The target is DNA-directed RNA polymerase subunit alpha from Pirellulales, possibly a single domain of it.

Target sequence: MSRIPLNQVELANQGMKDRLEMSTAEIGLAVRTTNCLEERGIFTVNDLLHCTREDLLSISNFGEKTLEEVYKSLEKIGFCRPVRPGRPR

Starting binder sequence: EEVWMLVISENTAIIMVGDHLYAITYDEDGEAEIQLLEGGEEEEEFSEEDYEYILELAEEILNQ

In silico complex, binder last:
């Protein structure tokens, strides 16, 4: 526990929490894209990060190009994902 | 379960694995320390396999 300064981890955690609370309208998506997400009940970055690729592609008028837009917008605010998902446990 | 990583600084990142949030910090020697921030139950233990899995995910993201 004492190897990591608490304020450094606390600041990092707060930065993560601030990002998770952002609405999908705040991350630079097109208005159409935001409307699609909201119609499915996806309102925050936290909601978005818990959607699978397949969840998102099942949304009306939401295809590969729109998915790429979403992932690029998440990347702009600092989120990255693996090229391949980790192993199931 | 979904995996996302937020890079905070050169030596600090947060990785989300499903409902769990972990802080990953690297010391001056490049050694990683992982700390559960959120998710799971208080009595949930970190196995060596869990540490290796989370580090593997972080390294994959950082090297792509």
């Amino acid at each position: 526990m004492s190897r990591i300064p608490l304020n450094q981890v606390e600041l990092a955690n707060q930065g993560m929490k601030d990002r998770l609370e952002m609405s999908t309208a705040e991350i630079g998506l097109a208005v159409r894209t935001t409307n699609c997400l909201e119609e499915r009940g996806i309102f925050t970055v936290n909601d978005l990060l818990h959607c699978t690729r397949e969840d998102l592609l099942s949304i009306s008028n939401f295809g590969e190009k729109t998915l790429e837009e979403v992932y690029k917008s998440l990347e702009k605010i600092g989120f990255c994902r693996p090229v391949r998902p980790g192993r199931p446990r | 379960e979904e995996v996302w990583m937020l890079v905070i600084s050169e030596n600090t990142a947060i990785i989300m694995v499903g409902d769990h949030l972990y802080a990953i910090t690297y010391d001056e020697d490049g050694e990683a320390e992982i700390q559960l921030l959120e998710g799971g139950e208080e009595e949930e233990e970190f196995s060596e396999e869990d540490y290796e899995y989370i580090l593997e995910l972080a390294e994959e993201i950082l090297n792509q």

Every structure and binding outcome here is a prediction from a modelled interface, not a measurement.

## Trial 1: positions 8, 21 and 25

The starting binder receives Ile8 to Leu, Leu21 to Val and Thr25 to Val. These strand residues respectively contact target Ala12, contact target Met16, and graze target Gln8 and Val9. The combination is predicted to be beneficial and becomes the incumbent. Leu8 adds target Gly15, Val21 retains target Met16, and Val25 packs against target Ile4 and Gln8. Binder Val7 also gains a backbone hydrogen bond with target Gly78. Better nonpolar packing may explain the gain, although no single mutation can be credited.

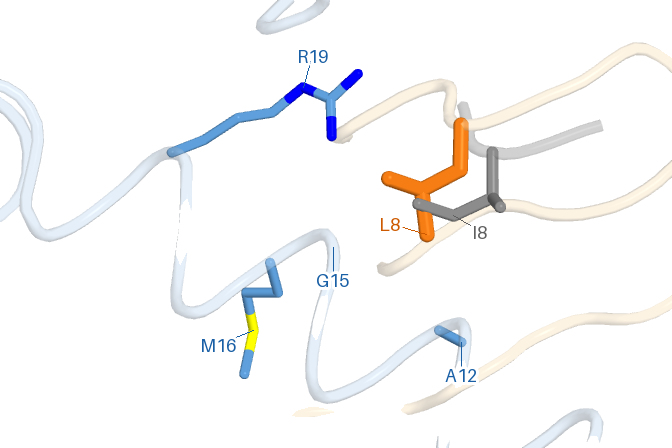
Ile8 to Leu, with the old side chain in gray, the new one in orange, and target Ala12, Gly15, Met16 and Arg19 in blue. These views use one predicted model apiece and draw its polar contacts as dashes; the text counts only contacts that most of the models share.

## Trial 2: position 2

Glu2 to Pro replaces a binder loop residue that contacts target Thr52 and forms a salt bridge with target Arg81. The modelled interaction gets weaker, and the incumbent stays. Pro2 rests against target His50 instead, and binder Tyr53 loses its hydrogen bond to target Arg87. Removal of the charge pair is a plausible cause.

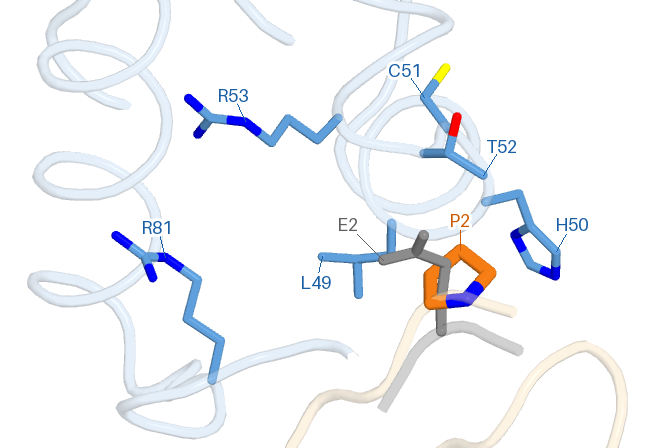
Glu2 to Pro, with target His50, Thr52 and Arg81.

## Trial 3: position 53

Tyr53 to Phe alters a binder helix residue that hydrogen bonds to the backbone of target Arg87. The result is a large predicted loss. Phe53 lies against target Pro85 and Gly86 without that bond, and binder Gln64 loses its hold on target Arg81 and Pro82. The tyrosine hydroxyl probably helps position the helix along this target loop.

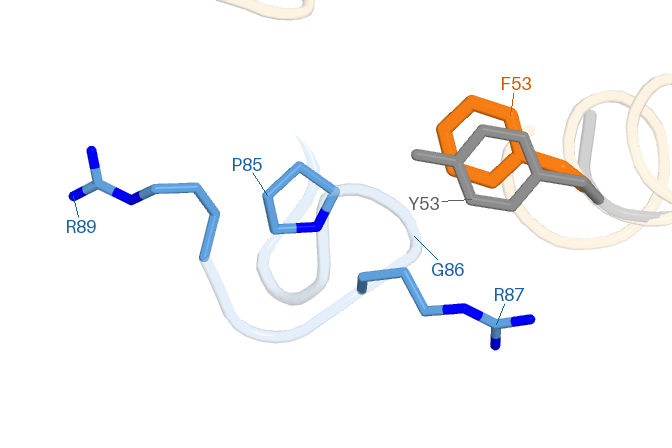
Tyr53 to Phe, with target Pro85, Gly86, Arg87 and Arg89.

## Trial 4: positions 7, 33 and 49

This trial combines Val7 to Tyr, Glu33 to Tyr and Glu49 to Ser. In the incumbent, Val7 shares a backbone hydrogen bond with target Gly78, Glu33 bonds to target Ser2 and contacts target Ile4, and Glu49 pairs with target Arg89. The set is expected to reduce affinity sharply. Tyr7 touches target Ala12 but lacks the backbone bond, while Tyr33 and Ser49 make no stable contact. The cost may be spread over these lost polar interactions.

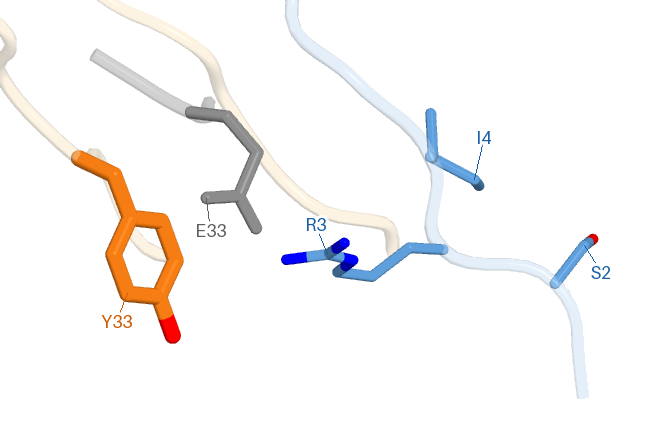
Glu33 to Tyr, with target Ser2, Arg3 and Ile4.

## Trial 5: position 5

Met5 to Ile changes a residue in the binder's first strand whose backbone hydrogen bonds with that of target Cys80. The mutation is predicted to be deleterious. The bond survives, but binder Met16 loses target Leu20 and Leu49, and binder Glu2 loses its salt bridge. A side chain that branches close to the backbone may shift how the sheet sits.

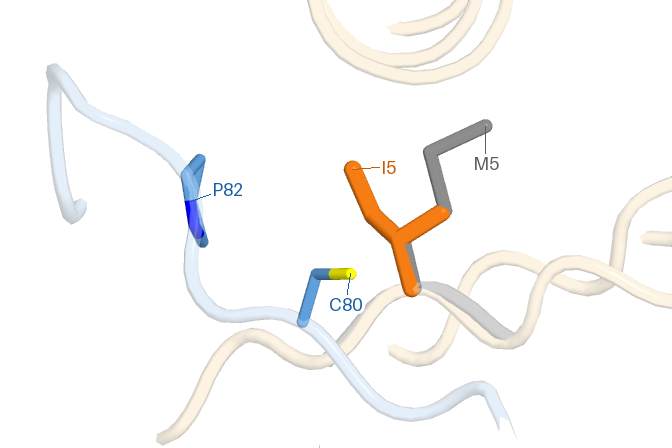
Met5 to Ile, with target Cys80 and Pro82.

## Trial 6: positions 23, 33 and 49

The binder mutations are Ala23 to Gly, Glu33 to Ser and Glu49 to Pro. Ala23 only brushes target Ile4, Glu33 engages target Ser2 and Ile4, and Glu49 forms a salt bridge with target Arg89. Together they give a predicted loss. Gly23 and Ser33 just reach target Val9 and Ile4 respectively, and Pro49 has no steady partner. Reduced contact is a likely cause, and glycine in a strand or proline in a helix may also unsettle the fold.

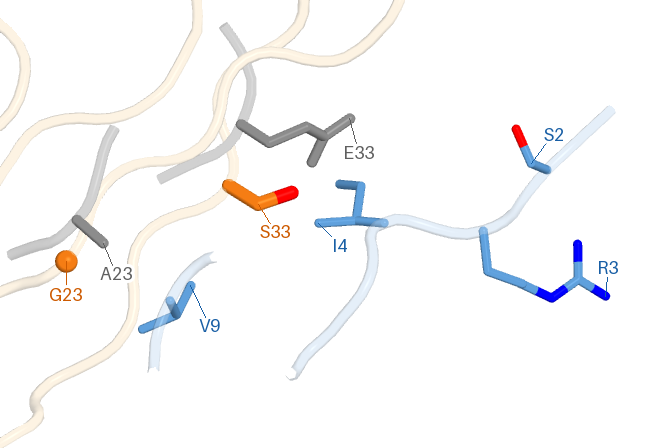
Glu33 to Ser and Ala23 to Gly, with target Ser2, Ile4 and Val9.

## Trial 7: positions 2, 4 and 8

Glu2 to Gln, Trp4 to Leu and Leu8 to Ala enter together. Binder Glu2 contacts target Thr52 and Arg81, and binder Leu8 contacts target Ala12 and Gly15. Binder Trp4 lies among target Leu49, Tyr71, Leu74, Phe79, Cys80 and Arg81. The modelled interaction gets much weaker, and the binder can no longer be placed reliably. Leucine may be too small for the largely hydrophobic tryptophan site, but the trial does not isolate that mutation.

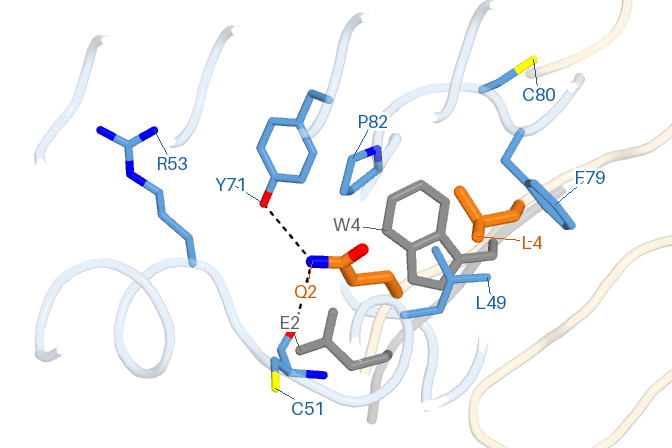
Trp4 to Leu and Glu2 to Gln, with target Leu49, Tyr71, Phe79 and Cys80.

## Trial 8: position 55

Leu55 to Arg puts a charge at a binder helix position with no persistent target contact. It is expected to reduce affinity. Arg55 finds no partner either, yet binder Tyr53 and Gln64 lose their bonds to target Arg87 and Arg81. Direct contacts do not explain the result, so an effect on helix placement is possible.

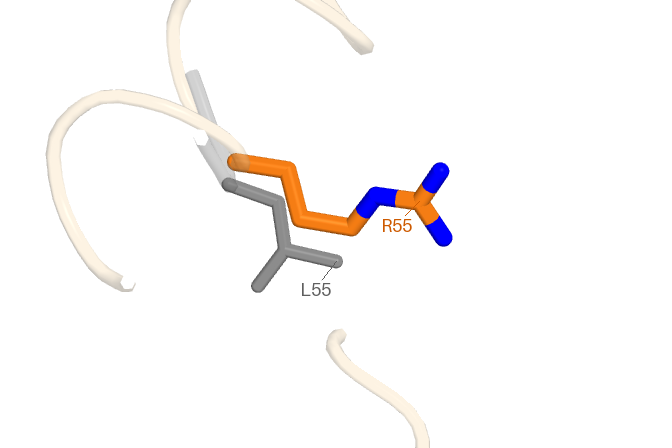
Leu55 to Arg, with no target residue near enough to be drawn.

## Trial 9: position 53

Tyr53 to Trp enlarges the binder side chain that bonds to the backbone of target Arg87. This is predicted to be strongly deleterious. Trp53 bonds to the backbone of target Gly86 and packs along target Gly86, Arg87 and Pro88. However, binder Ile61 and Gln64 both lose target Pro82, and Gln64 loses its bond to target Arg81. As with phenylalanine, new local packing appears to come at the expense of contacts farther along the helix.

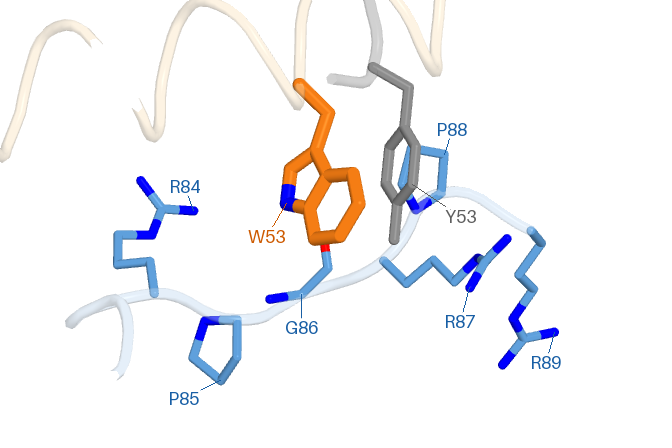
Tyr53 to Trp, with the target loop from Arg84 to Arg89.

## Trial 10: position 37

Leu37 to Tyr modifies a binder strand residue that lightly touches target Val9 and Asn13. A large predicted loss follows. Tyr37 packs against both and hydrogen bonds to target Glu10 and Asn13, but binder Ile14 loses target Met16, binder Leu8 loses target Gly15, and binder Glu2 loses its salt bridge. The bulky ring may lever the sheet away from more useful contacts.

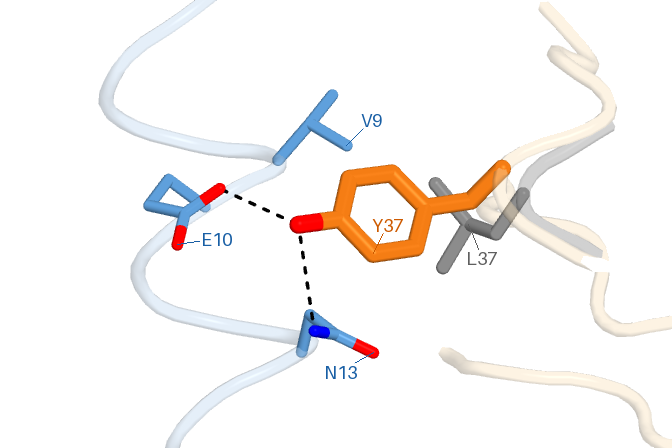
Leu37 to Tyr, with target Val9, Glu10 and Asn13.

## Trial 11: positions 5, 6 and 16

The binder receives Met5 to Glu, Leu6 to Glu and Met16 to Gln. Met5 pairs through its backbone with target Cys80, and Leu6 contacts target Met16, Arg19, Gly78 and Phe79. Binder Met16 lies against target Met16, Leu20, Leu49 and Phe79. Affinity is expected to fall steeply, and no dependable bound arrangement emerges. Burying polar or charged groups against this mostly nonpolar surface is probably costly, although their separate effects are unknown.

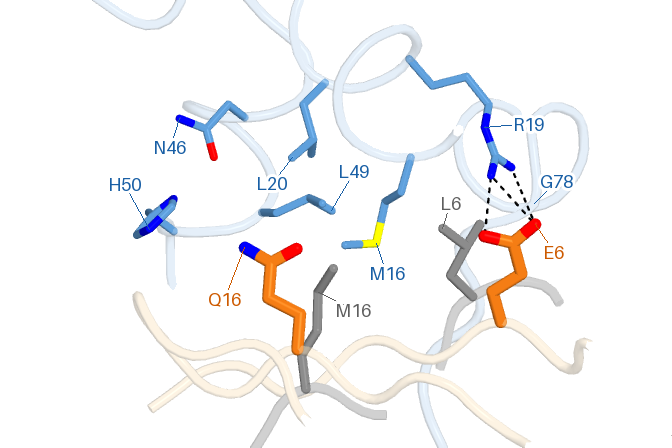
Leu6 to Glu and Met16 to Gln in the binder, with target Met16, Arg19, Leu20 and Leu49.

## Trial 12: positions 2, 5 and 53

Glu2 to Pro, Met5 to Ile and Tyr53 to Phe are now combined. The original binder residues bond to target Arg81, Cys80 and Arg87 respectively. The modelled interaction gets far weaker. Pro2 touches target His50, Ile5 keeps its backbone bond, and Phe53 contacts target Gly86 without a hydrogen bond. Each mutation is a predicted loss alone, and combining them does not appear to compensate for the missing polar contacts.

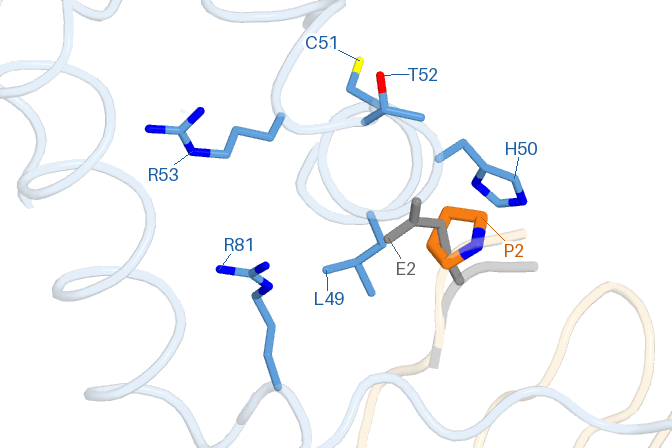
Glu2 to Pro, with target His50, Cys51, Thr52 and Arg81.

## Trial 13: position 23

Ala23 to Leu lengthens a binder strand residue that scarcely reaches target Ile4. The mutation is expected to enhance affinity, and this design becomes the incumbent. Leu23 packs against target Ile4, Val9 and Ala12. Filling this hydrophobic patch apparently outweighs the contacts lost between binder Leu8 and target Gly15, and between binder Met16 and target Leu49.

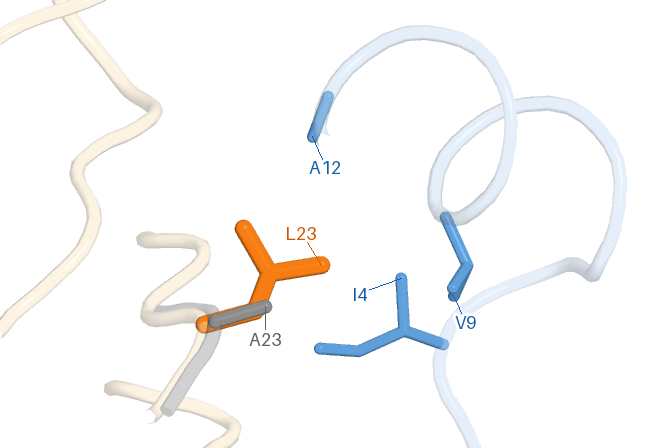
Ala23 to Leu, with target Ile4, Val9 and Ala12.

## Trial 14: position 60

Glu60 to Gln neutralizes a helix residue that, in the new incumbent, forms a salt bridge with target Arg84. The outcome is a predicted loss. Gln60 only skims target Pro82 and Arg84, while binder Asp50 and Tyr53 both lose target Arg89. Because glutamine is similar in size to glutamate, the charge is probably what matters.

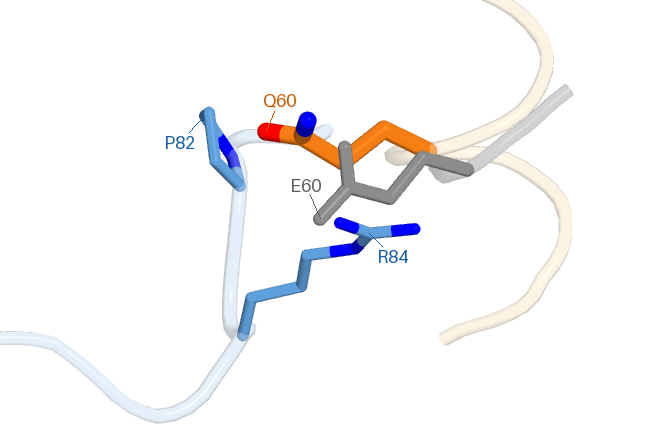
Glu60 to Gln, with target Pro82 and Arg84.

## Trial 15: position 33

Glu33 to Leu replaces a binder strand residue that rests on target Ile4. The modelled interaction weakens greatly. Leu33 contacts target Ser2 and Ile4, but binder Tyr53 loses target Arg89, and binder Gln64 loses its bonds to the backbone of target Arg81 and Val83. Local packing does not account for the loss, which may reflect a shift of the helix.

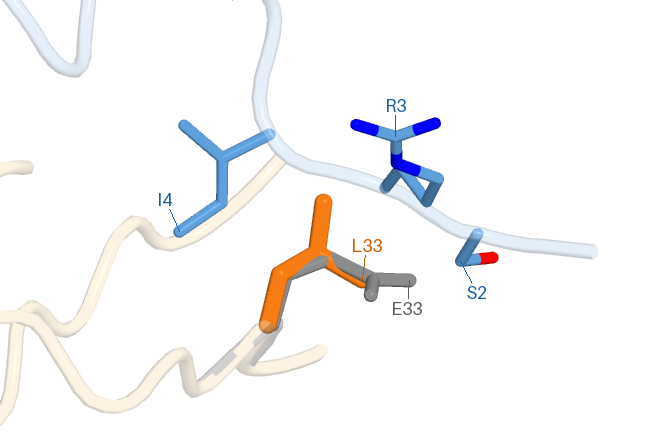
Glu33 to Leu, with target Ser2, Arg3 and Ile4.

## Trial 16: positions 1, 50 and 53

This trial introduces Glu1 to Ser, Asp50 to Glu and Tyr53 to Phe. Binder Glu1 has no stable partner, whereas binder Asp50 forms a salt bridge with target Arg89 and binder Tyr53 packs against the same arginine. The set is predicted to be deleterious. None of the new residues holds a steady contact, so release of target Arg89 is the likely cause, even though position 50 keeps its charge.

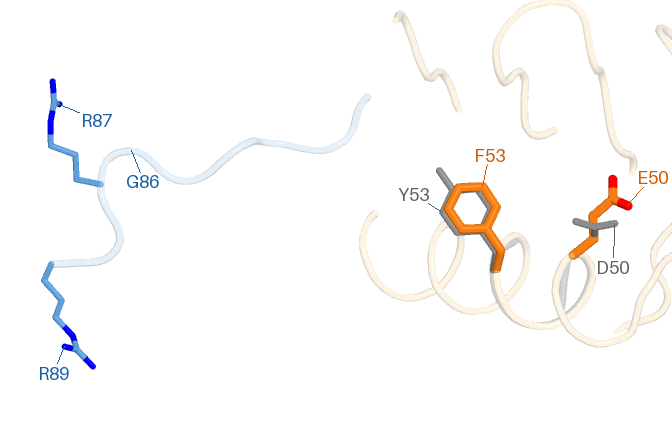
Tyr53 to Phe and Asp50 to Glu, with target Gly86, Arg87 and Arg89.

## Trial 17: positions 6, 25 and 50

The binder mutations are Leu6 to Thr, Val25 to Thr and Asp50 to Glu. Leu6 contacts target Met16, Arg19, Gly78 and Phe79, Val25 contacts target Ile4 and Gln8, and Asp50 pairs with target Arg89. The predicted loss is large. Thr6 trades that packing for a hydrogen bond to the backbone of target Gly78, Thr25 and Glu50 disengage, and binder Val7 loses its backbone bond. The new bond seems a poor substitute for the lost nonpolar contacts and salt bridge.

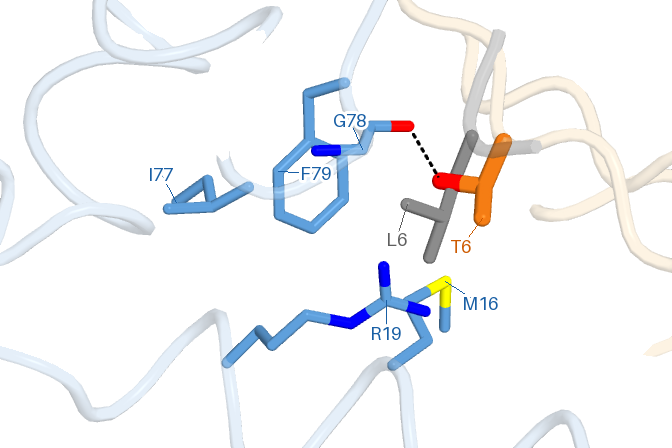
Leu6 to Thr, with target Met16, Arg19, Gly78 and Phe79.

## Final design

The best design is the incumbent from trial 13, carrying Ile8 to Leu, Leu21 to Val, Ala23 to Leu and Thr25 to Val. Its modelled interaction is much stronger than that of the starting binder.

Final binder sequence: EEVWMLVLSENTAIIMVGDHVYLIVYDEDGEAEIQLLEGGEEEEEFSEEDYEYILELAEEILNQ

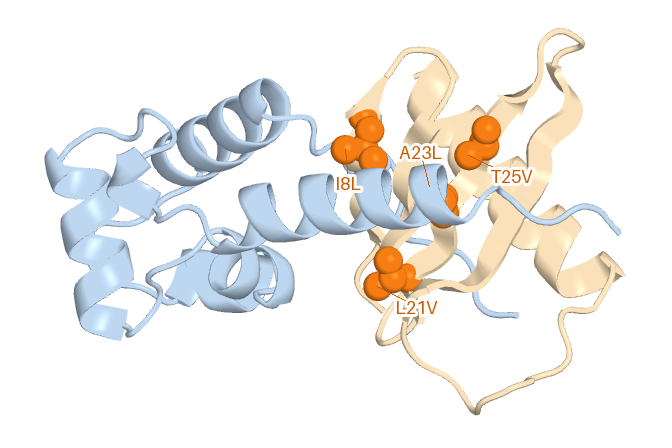
The final complex, with the target in pale blue, the binder in pale orange, and side chains that differ from the start as orange spheres.

## What the predictions favor

The predictions favor a hydrophobic sheet face, with binder Trp4 in the site around target Leu49, Tyr71 and Phe79, and binder Leu6 and Met16 beside it. The backbone at binder positions 5 and 7 pairs with target Cys80 and Gly78. Aliphatic side chains at binder positions 8, 21, 23 and 25 cover the target surface from Ile4 to Met16, although only Leu23 is shown to give a predicted gain by itself.

Along the target's arginine-rich loop, the models prefer binder Asp50 and Glu60 for salt bridges, tyrosine specifically at position 53, and Gln64 for hydrogen bonds to the target backbone. They also favor keeping binder Glu2, Met5, Glu33 and Leu55.

Changes to avoid include smaller or polar residues at the central hydrophobic positions, removal of charges facing target arginines, and tyrosine at binder position 37. Added local contacts are not favored when established ones elsewhere give way, unless the new packing compensates, as it appears to with binder Leu23.